# Side-chain changes in a minibinder against a Uma2 family endonuclease

The starting design is a helical minibinder of 63 residues, modelled with its first and third helices against a Uma2 family endonuclease from Clostridiaceae.

Target sequence: MEVKNLKPKVSLQEFNEFEKESDKPLEYINGYVYAKSFSSMAHNQIVTKINGEIQRQLRGKPCKVFSEQIEVILGENRVKPDVFIVCKQNDKFERIGQSFLTIPTIIFEVVSPSNASLDTVVKMDLYAKFGIREYNLVYQDGVIHKYILNEYGNYYFDKDYRKGEKYISSSMIGLTLDTEFIFEDLEF

Starting binder sequence: SKYNLNDTRDFQFFAREFLLEVKRLAKEDRERLRAILEYLRNGAEEFPEDVREVMIRLIRAYL

The two are predicted to dock like this:
């Protein structure tokens, strides 16, 4: 029988100490510390392409796109989404230092082949609790799964988009992604 | 069962369905939720180890 010891929860103060010593970006979710893997070349290219497609479309709008290393504060939780879109509220972004307090409207998480499955559902529940309207899982074989927050505070699976289909945001009118471009030329 | 828990996408759909059930039981029958937690901690052989860990963490977020 395989009963494994669970990692203990830690305080936010302990997390901050771990982060000082870590050679990897860390996330803090429901008292648990998560180390982010170093990005593969394919992962990085997908993130870069999504970021660039969104950046161009946000010109002149009160929203910004960020990737990978920028922290979002969700109550006591600390996350670093692969790509997120945050918009001004009352003509400003709320932040503490280099970390956002403003809640992102849209998050994309690029699923890694290793350890990927465990984090995505824990993050799905967290993001729903903080009212993030759209959560996208991006699979490196060329599929985007779009989840939309419903009125009951849960995500429902809205639609997938395969390479060659046009991704259309449900949360930001006019925001699209060219999935052919995003998923092309990922061999290295 | 209807999901292959070694397939990444099947696991995602299973885990989401499990999360919704955890949330329901947390409101409606916390004693059953505690019993499921103990079952998973005591060997629940039908689930892979990493799947069991996720299920336990999801329950603990609501207990």
């Amino acid at each position: 029988m395989e009963v494994k010891n669970l990692k203990p929860k830690v305080s936010l103060q302990e997390f901050n100490e771990f982060e000082k010593e870590s050679d990897k970006p860390l996330e803090y979710i429901n008292g648990y510390v998560y180390a982010k893997s170093f990005s593969s070349m394919a992962h990085n290219q997908i993130v870069t392409k999504i970021n660039g497609e969104i950046q161009r479309q946000l010109r002149g709008k009160p929203c910004k796109v960020f990737s990978e290393q920028i922290e979002v504060i969700l109550g006591e939780n600390r996350v670093k989404p692969d790509v997120f879109i945050v918009c001004k509220q009352n003509d400003k972004f709320e932040r503490i230092g280099q970390s956002f307090l403003t809640i992102p409207t849209i998050i994309f998480e690029v699923v890694s082949p290793s350890n990927a499955s465990l984090d995505t559902v824990v993050k799905m529940d967290l993001y729903a609790k903080f009212g993030i309207r759209e959560y996208n899982l991006v699979y490196q074989d060329g599929v985007i799964h779009k989840y939309i927050l419903n009125e009951y505070g849960n995500y429902y699976f809205d639609k997938d988009y395969r390479k060659g289909e046009k991704y259309i945001s449900s949360s930001m009118i006019g925001l699209t992604l060219d999935t052919e471009f995003i998923f092309e030329d990922l061999e290295f | 069962s209807k999901y292959n828990l070694n397939d990444t996408r099947d696991f995602q759909f299973f885990a989401r369905e499990f999360l919704l059930e955890v949330k329901r039981l947390a409101k409606e029958d916390r004693e059953r939720l505690r019993a499921i937690l103990e079952y998973l901690r005591n060997g629940a052989e039908e689930f892979p180890e990493d799947v069991r860990e996720v299920m336990i963490r999801l329950i603990r977020a609501y207990l």

On helix 1, Arg9, Phe13, Arg16 and Leu20 reach the target's strands, while Phe11, Gln12, Ala15, Leu19 and Lys23 follow its helical stretch from Ser117 to Asp125. Helix 3 meets the same stretch through Val54, Leu58 and Tyr62, and extends Arg57 to target Tyr32 and Tyr34. All structures and outcomes here are computed from models of the interface, not measured. Each mutant is compared with the parent sequence, meaning the best design up to that point.

## E45D

Binder Glu45, a loop residue with no stable target contact, is shortened to aspartate. Predicted binding is essentially unchanged, and the parent sequence stays. Asp45 rests against target Met1, but exchanging one acid for another at the periphery appears to matter little.

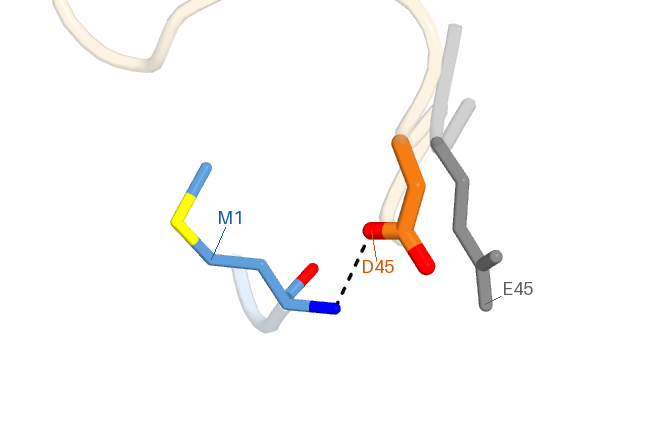
E45D near target Met1, with the old side chain in gray, the new one in orange and the target in blue. Each close-up shows one of several predicted models, with close polar atoms joined by dashes; the discussion ignores those that don't recur across predictions.

## Q12I

Isoleucine replaces Gln12 of helix 1, which hydrogen-bonds to target Thr120. The mutant ranks far higher and becomes the parent sequence. Ile12 lies against target Thr120, Leu137 and Tyr139, and binder Arg9 gains contact with target Val143. This largely nonpolar patch probably suits a branched hydrocarbon better than an amide, which is costly to remove from water.

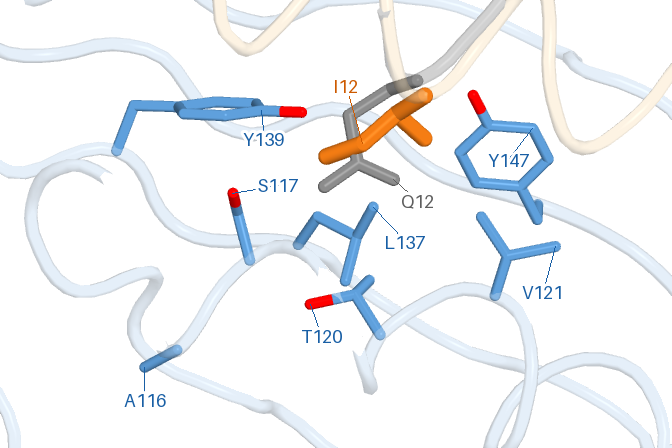
Q12I among target residues including Thr120, Leu137 and Tyr139.

## I12L/R16K

Binder Ile12, on that same patch, becomes leucine. Lysine replaces Arg16 one turn along, which touches target Met124 and Tyr147 and hydrogen-bonds to the Tyr155 backbone. The result is a far poorer predicted binder and is set aside. No reliable binding arrangement emerges, so contacts cannot explain the loss. Leucine branches differently and lysine lacks arginine's flat guanidinium group, and either difference could spoil the fit.

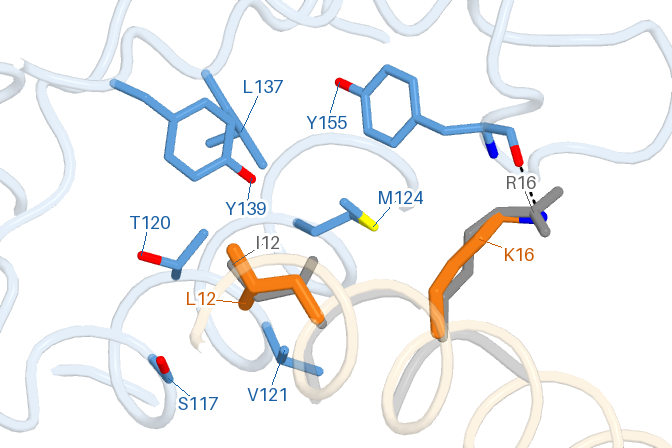
I12L/R16K with target residues including Thr120, Met124, Tyr139 and Tyr155.

## R9A/I56N

Binder Arg9 lies across target Tyr139, Val143 and His145 and forms a salt bridge with Asp141, although the target's like-charged Arg162 is close. It becomes alanine, while Ile56 of helix 3, which grazes target Leu6, becomes asparagine. Predicted binding is greatly reduced, and neither change is kept. The mutant cannot be placed on the target with confidence. Loss of the arginine contacts is a plausible cause, but asparagine may also unsettle helix 3.

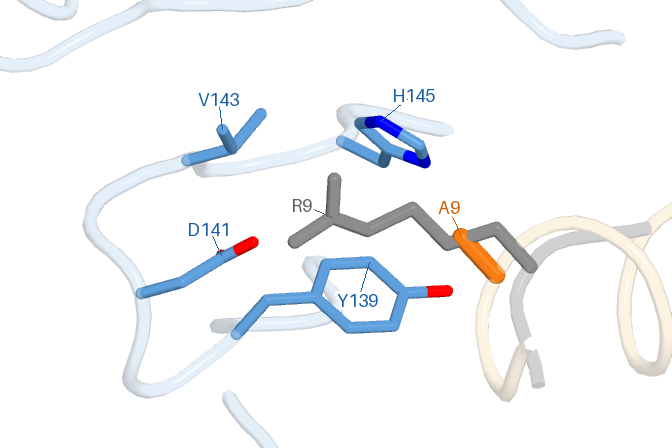
R9A beside target Tyr139, Asp141, Val143 and His145.

## I12P/R41K

Proline replaces binder Ile12 at the target's Thr120, Leu137 and Tyr139 patch, and lysine replaces Arg41 of helix 2, which has no persistent target contact. The pair is computed to be unfavorable and is dropped. Pro12 keeps target Thr120 and Leu137 but loses Tyr139, and Lys41 only brushes target Met1. Hydrogen bonds appear elsewhere, while binder Arg16 leaves target Met124. Proline, having no backbone amide hydrogen, may distort helix 1.

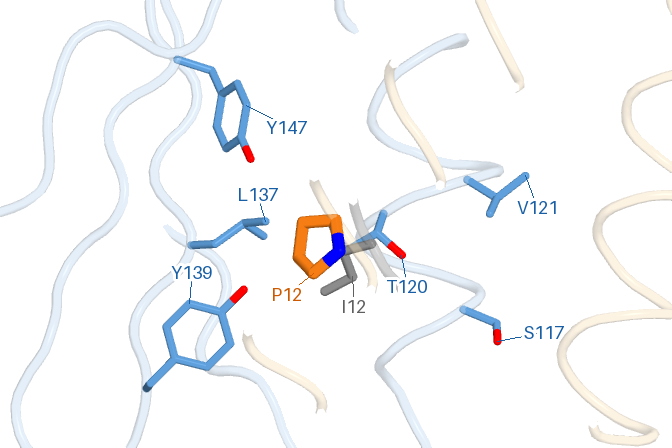
I12P with nearby target residues including Thr120, Leu137 and Tyr139.

## L19F

Leu19 of helix 1, which rests on target Asp125, becomes phenylalanine. This change is predicted to diminish binding sharply, so leucine stays. Phe19 touches target Val121 and Asp125, but binder Tyr62 loses its packing against target Asp125 and Lys129. The ring may crowd the region where both binder helices meet the target.

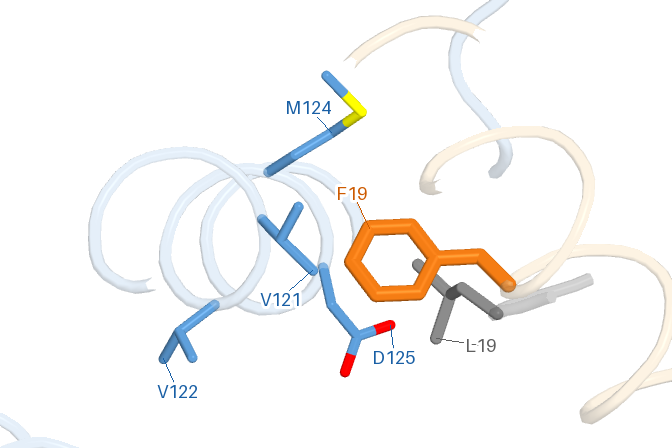
L19F beside target Val121, Val122, Met124 and Asp125.

## L20Q/K23S

On helix 1, Leu20 touches target Asn154, while Lys23 hydrogen-bonds to that residue and forms a salt bridge with target Asp125. They become glutamine and serine, respectively. The mutant ranks lower and is not retained. Gln20 only skims target Asn154 and Tyr155, Ser23 has no lasting partner, and binder Arg16 loses its bond to the target backbone. Serine is probably too short to span the gap, though either change could be responsible.

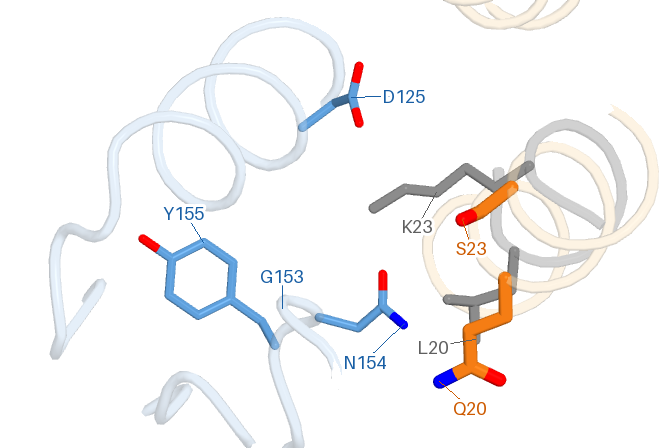
L20Q/K23S with target Asp125, Gly153, Asn154 and Tyr155.

## K23H

Binder Lys23, the partner of target Asp125 and Asn154, now changes alone to histidine. Predicted binding falls steeply, and lysine is kept. The model offers no dependable pose from which to read contacts. A short, mostly neutral ring presumably cannot place a hydrogen-bond donor where the long lysine does.

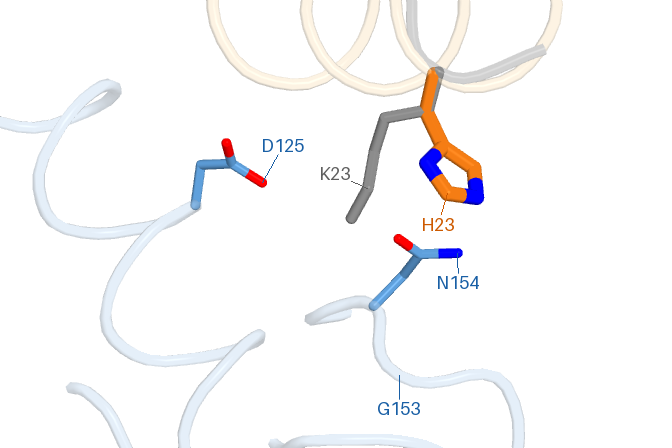
K23H laid onto the pose of the parent sequence, with target Asp125, Gly153 and Asn154.

## R9S

Serine replaces binder Arg9, which pairs with target Asp141 and covers Tyr139, Val143 and His145. The mutant is a poorer predicted binder, leaving the parent sequence in place. Ser9 retains only target Tyr139, suggesting that arginine's length and charge are useful on these strands.

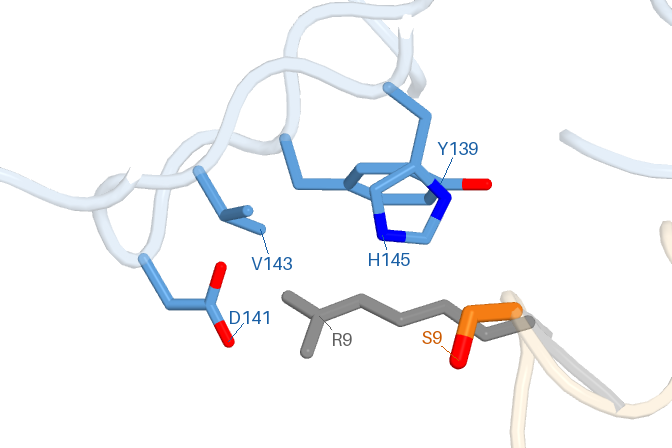
R9S facing target Tyr139, Asp141, Val143 and His145.

## F11A

Phe11 of helix 1, which leans on target Ser117, becomes alanine. The change is predicted to boost binding strongly and joins Q12I in the parent sequence. Ala11 makes only glancing contact with target Leu118, but the interface adjusts elsewhere. Binder Lys23 hydrogen-bonds to the target Gly153 backbone, Val51 meets target Leu118, and Arg57 forms a salt bridge with target Asp119. Meanwhile, Ile12 loses target Thr120 and Leu137, and Arg9 loses target His145. Removing the bulky ring may let helix 3 settle more favorably.

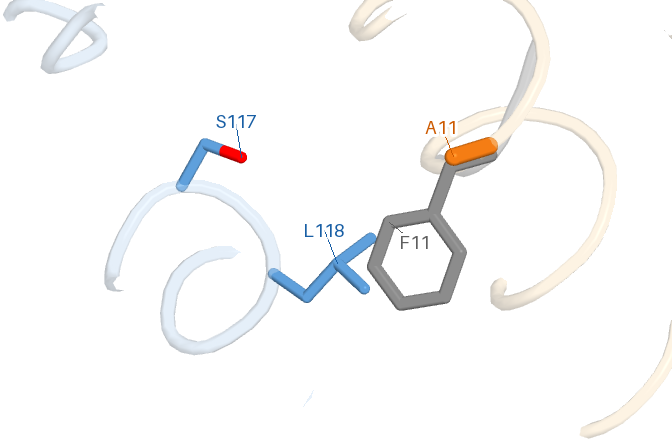
F11A next to target Ser117 and Leu118.

## A44P

Proline replaces binder Ala44, a loop residue without a regular target partner. The mutant ranks about level with the parent sequence and is not adopted. Pro44 also stays clear of the target, and the loop seems to tolerate its restricted backbone.

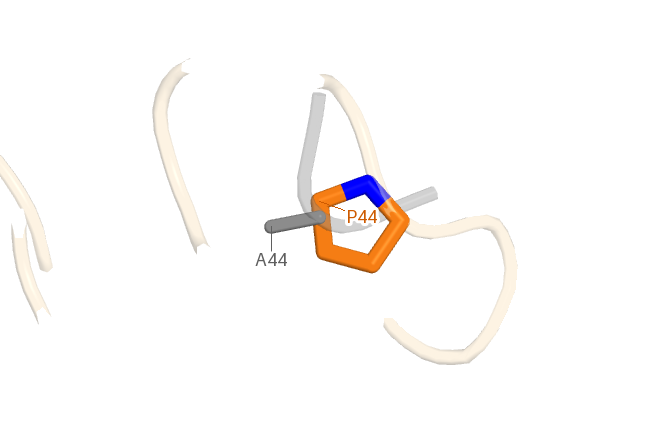
A44P, with no target residue near enough to be drawn.

## L19M/L20R

Binder Leu19, now against target Val121 and Asp125, becomes methionine, and Leu20, against target Asn154, becomes arginine. The combination is computed to be highly unfavorable, so both leucines remain. Met19 adds target Met124, but Arg20 finds no stable partner. Despite some gains elsewhere, binder Phe13 loses target Phe157 and Lys23 loses its bond to target Gly153. Helix 1 may sit less well on the strands, although neither change can be singled out.

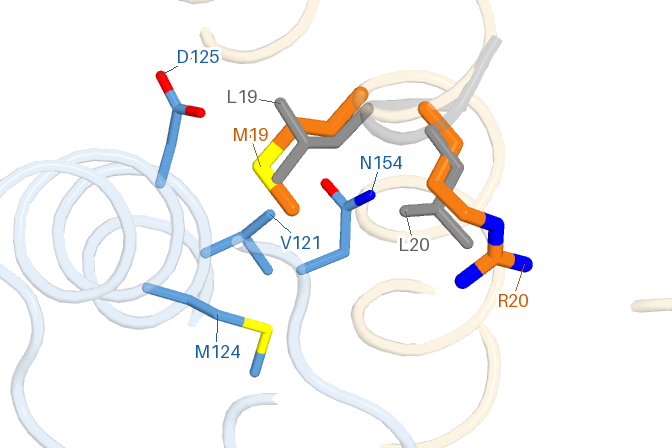
L19M/L20R with target Val121, Met124, Asp125 and Asn154.

## A15R/R52E

Ala15 of helix 1, which sits on target Val121, becomes arginine. Arg52 of helix 3, which has no consistent target contact, becomes glutamate. This mutant ranks far lower and is discarded. Arg15 touches target Val121 and Met124, Glu52 remains unengaged, and the binder takes a different pose. The original arrangement may lack room for arginine, though the charge reversal could also contribute.

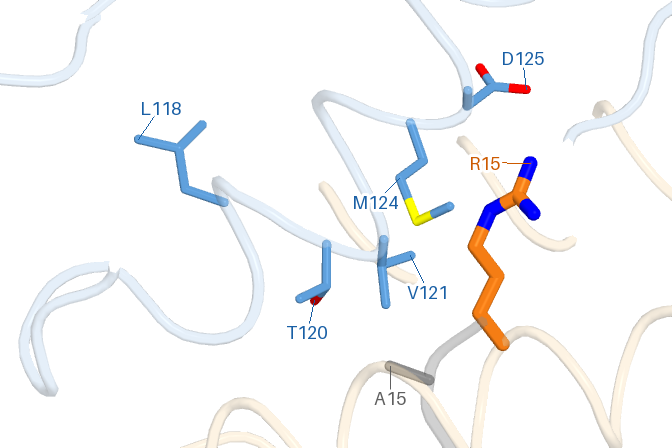
A15R among target residues including Val121 and Met124.

## V54W

Tryptophan replaces Val54 of helix 3, which contacts target Leu118. Predicted binding is much reduced, and valine is retained. Trp54 keeps that contact and hydrogen-bonds to target Asp119. On helix 1, however, Arg9 trades target Val143 for His145, Arg16 leaves target Tyr147, and Leu20 leaves target Asn154. The large indole may act as a wedge that shifts the binder.

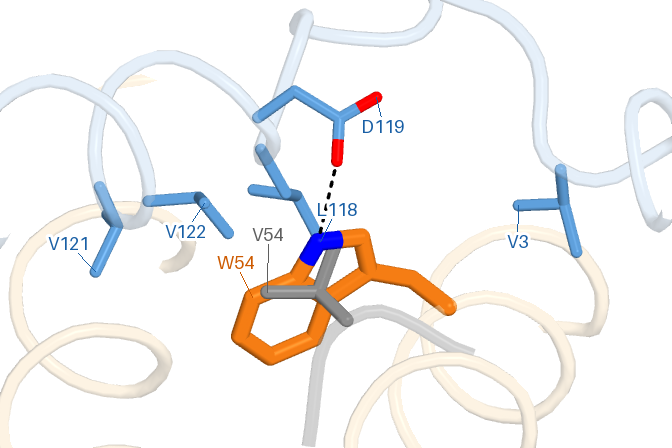
V54W with target residues including Leu118 and Asp119.

## R16H/Y62H

Binder Arg16 contacts target Met124, Tyr147 and the Tyr155 backbone. Tyr62, near the end of helix 3, hydrogen-bonds to target Asp125 and lies against it and Lys129. Both become histidine. The mutant is a better predicted binder and becomes the parent sequence.

His16 preserves the arginine's packing and backbone hydrogen bond, while His62 keeps both interactions with target Asp125 but loses Lys129. Binder Glu49 and Glu53 reach target Lys4, Ile12 meets target Ser117, and Lys23 loses its salt bridge. Compact rings may supply the same hydrogen bonds with a better fit, but their separate contributions are unresolved.

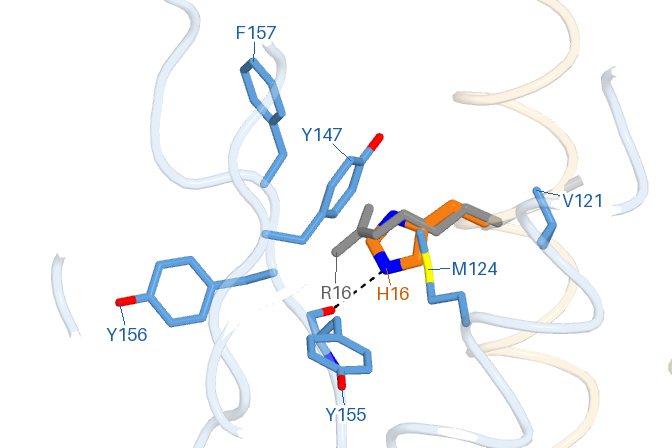
R16H with target residues including Met124, Tyr147 and Tyr155.

## F11A/Q12I/R16H/Y62H

The best design of the series carries these four changes. It ranks far above the starting design, and its interface is predicted with confidence.

Final binder sequence: SKYNLNDTRDAIFFAHEFLLEVKRLAKEDRERLRAILEYLRNGAEEFPEDVREVMIRLIRAHL

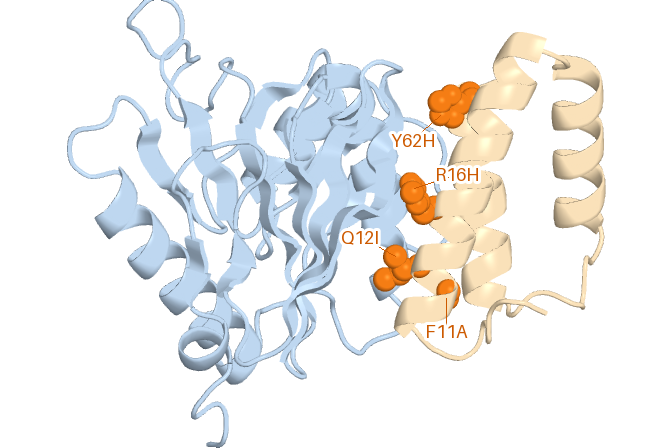
The whole final complex, with the target in pale blue, the binder in pale orange and side chains that differ from the start as orange spheres.

Against this target, the predictions favor a helix 1 with small residues at positions 11 and 15, isoleucine at 12 against target Tyr139, and leucines at 19 and 20. Long basic side chains flank this group, with Arg9 reaching target Asp141 and Lys23 hydrogen-bonding to target Gly153 and Asn154. Histidines at binder positions 16 and 62 are favored as a pair, bonding to the target's Tyr155 backbone and Asp125. Helix 3 does better with compact Val54 on target Leu118 than with tryptophan. Binder Phe13, Arg57 and Leu58 also carry the modelled interface, although alternatives there are untested.

The predictions disfavor bulky aromatics at binder positions 11, 19 and 54, and shorter side chains at 9 and 23. Proline at 12 and arginine at 15 or 20 also look unfavorable, as does I12L/R16K, but that evidence comes only from paired changes. Overall, the models prefer side chains sized to let both helices rest on the target together, since a local contact gained can cost others farther away.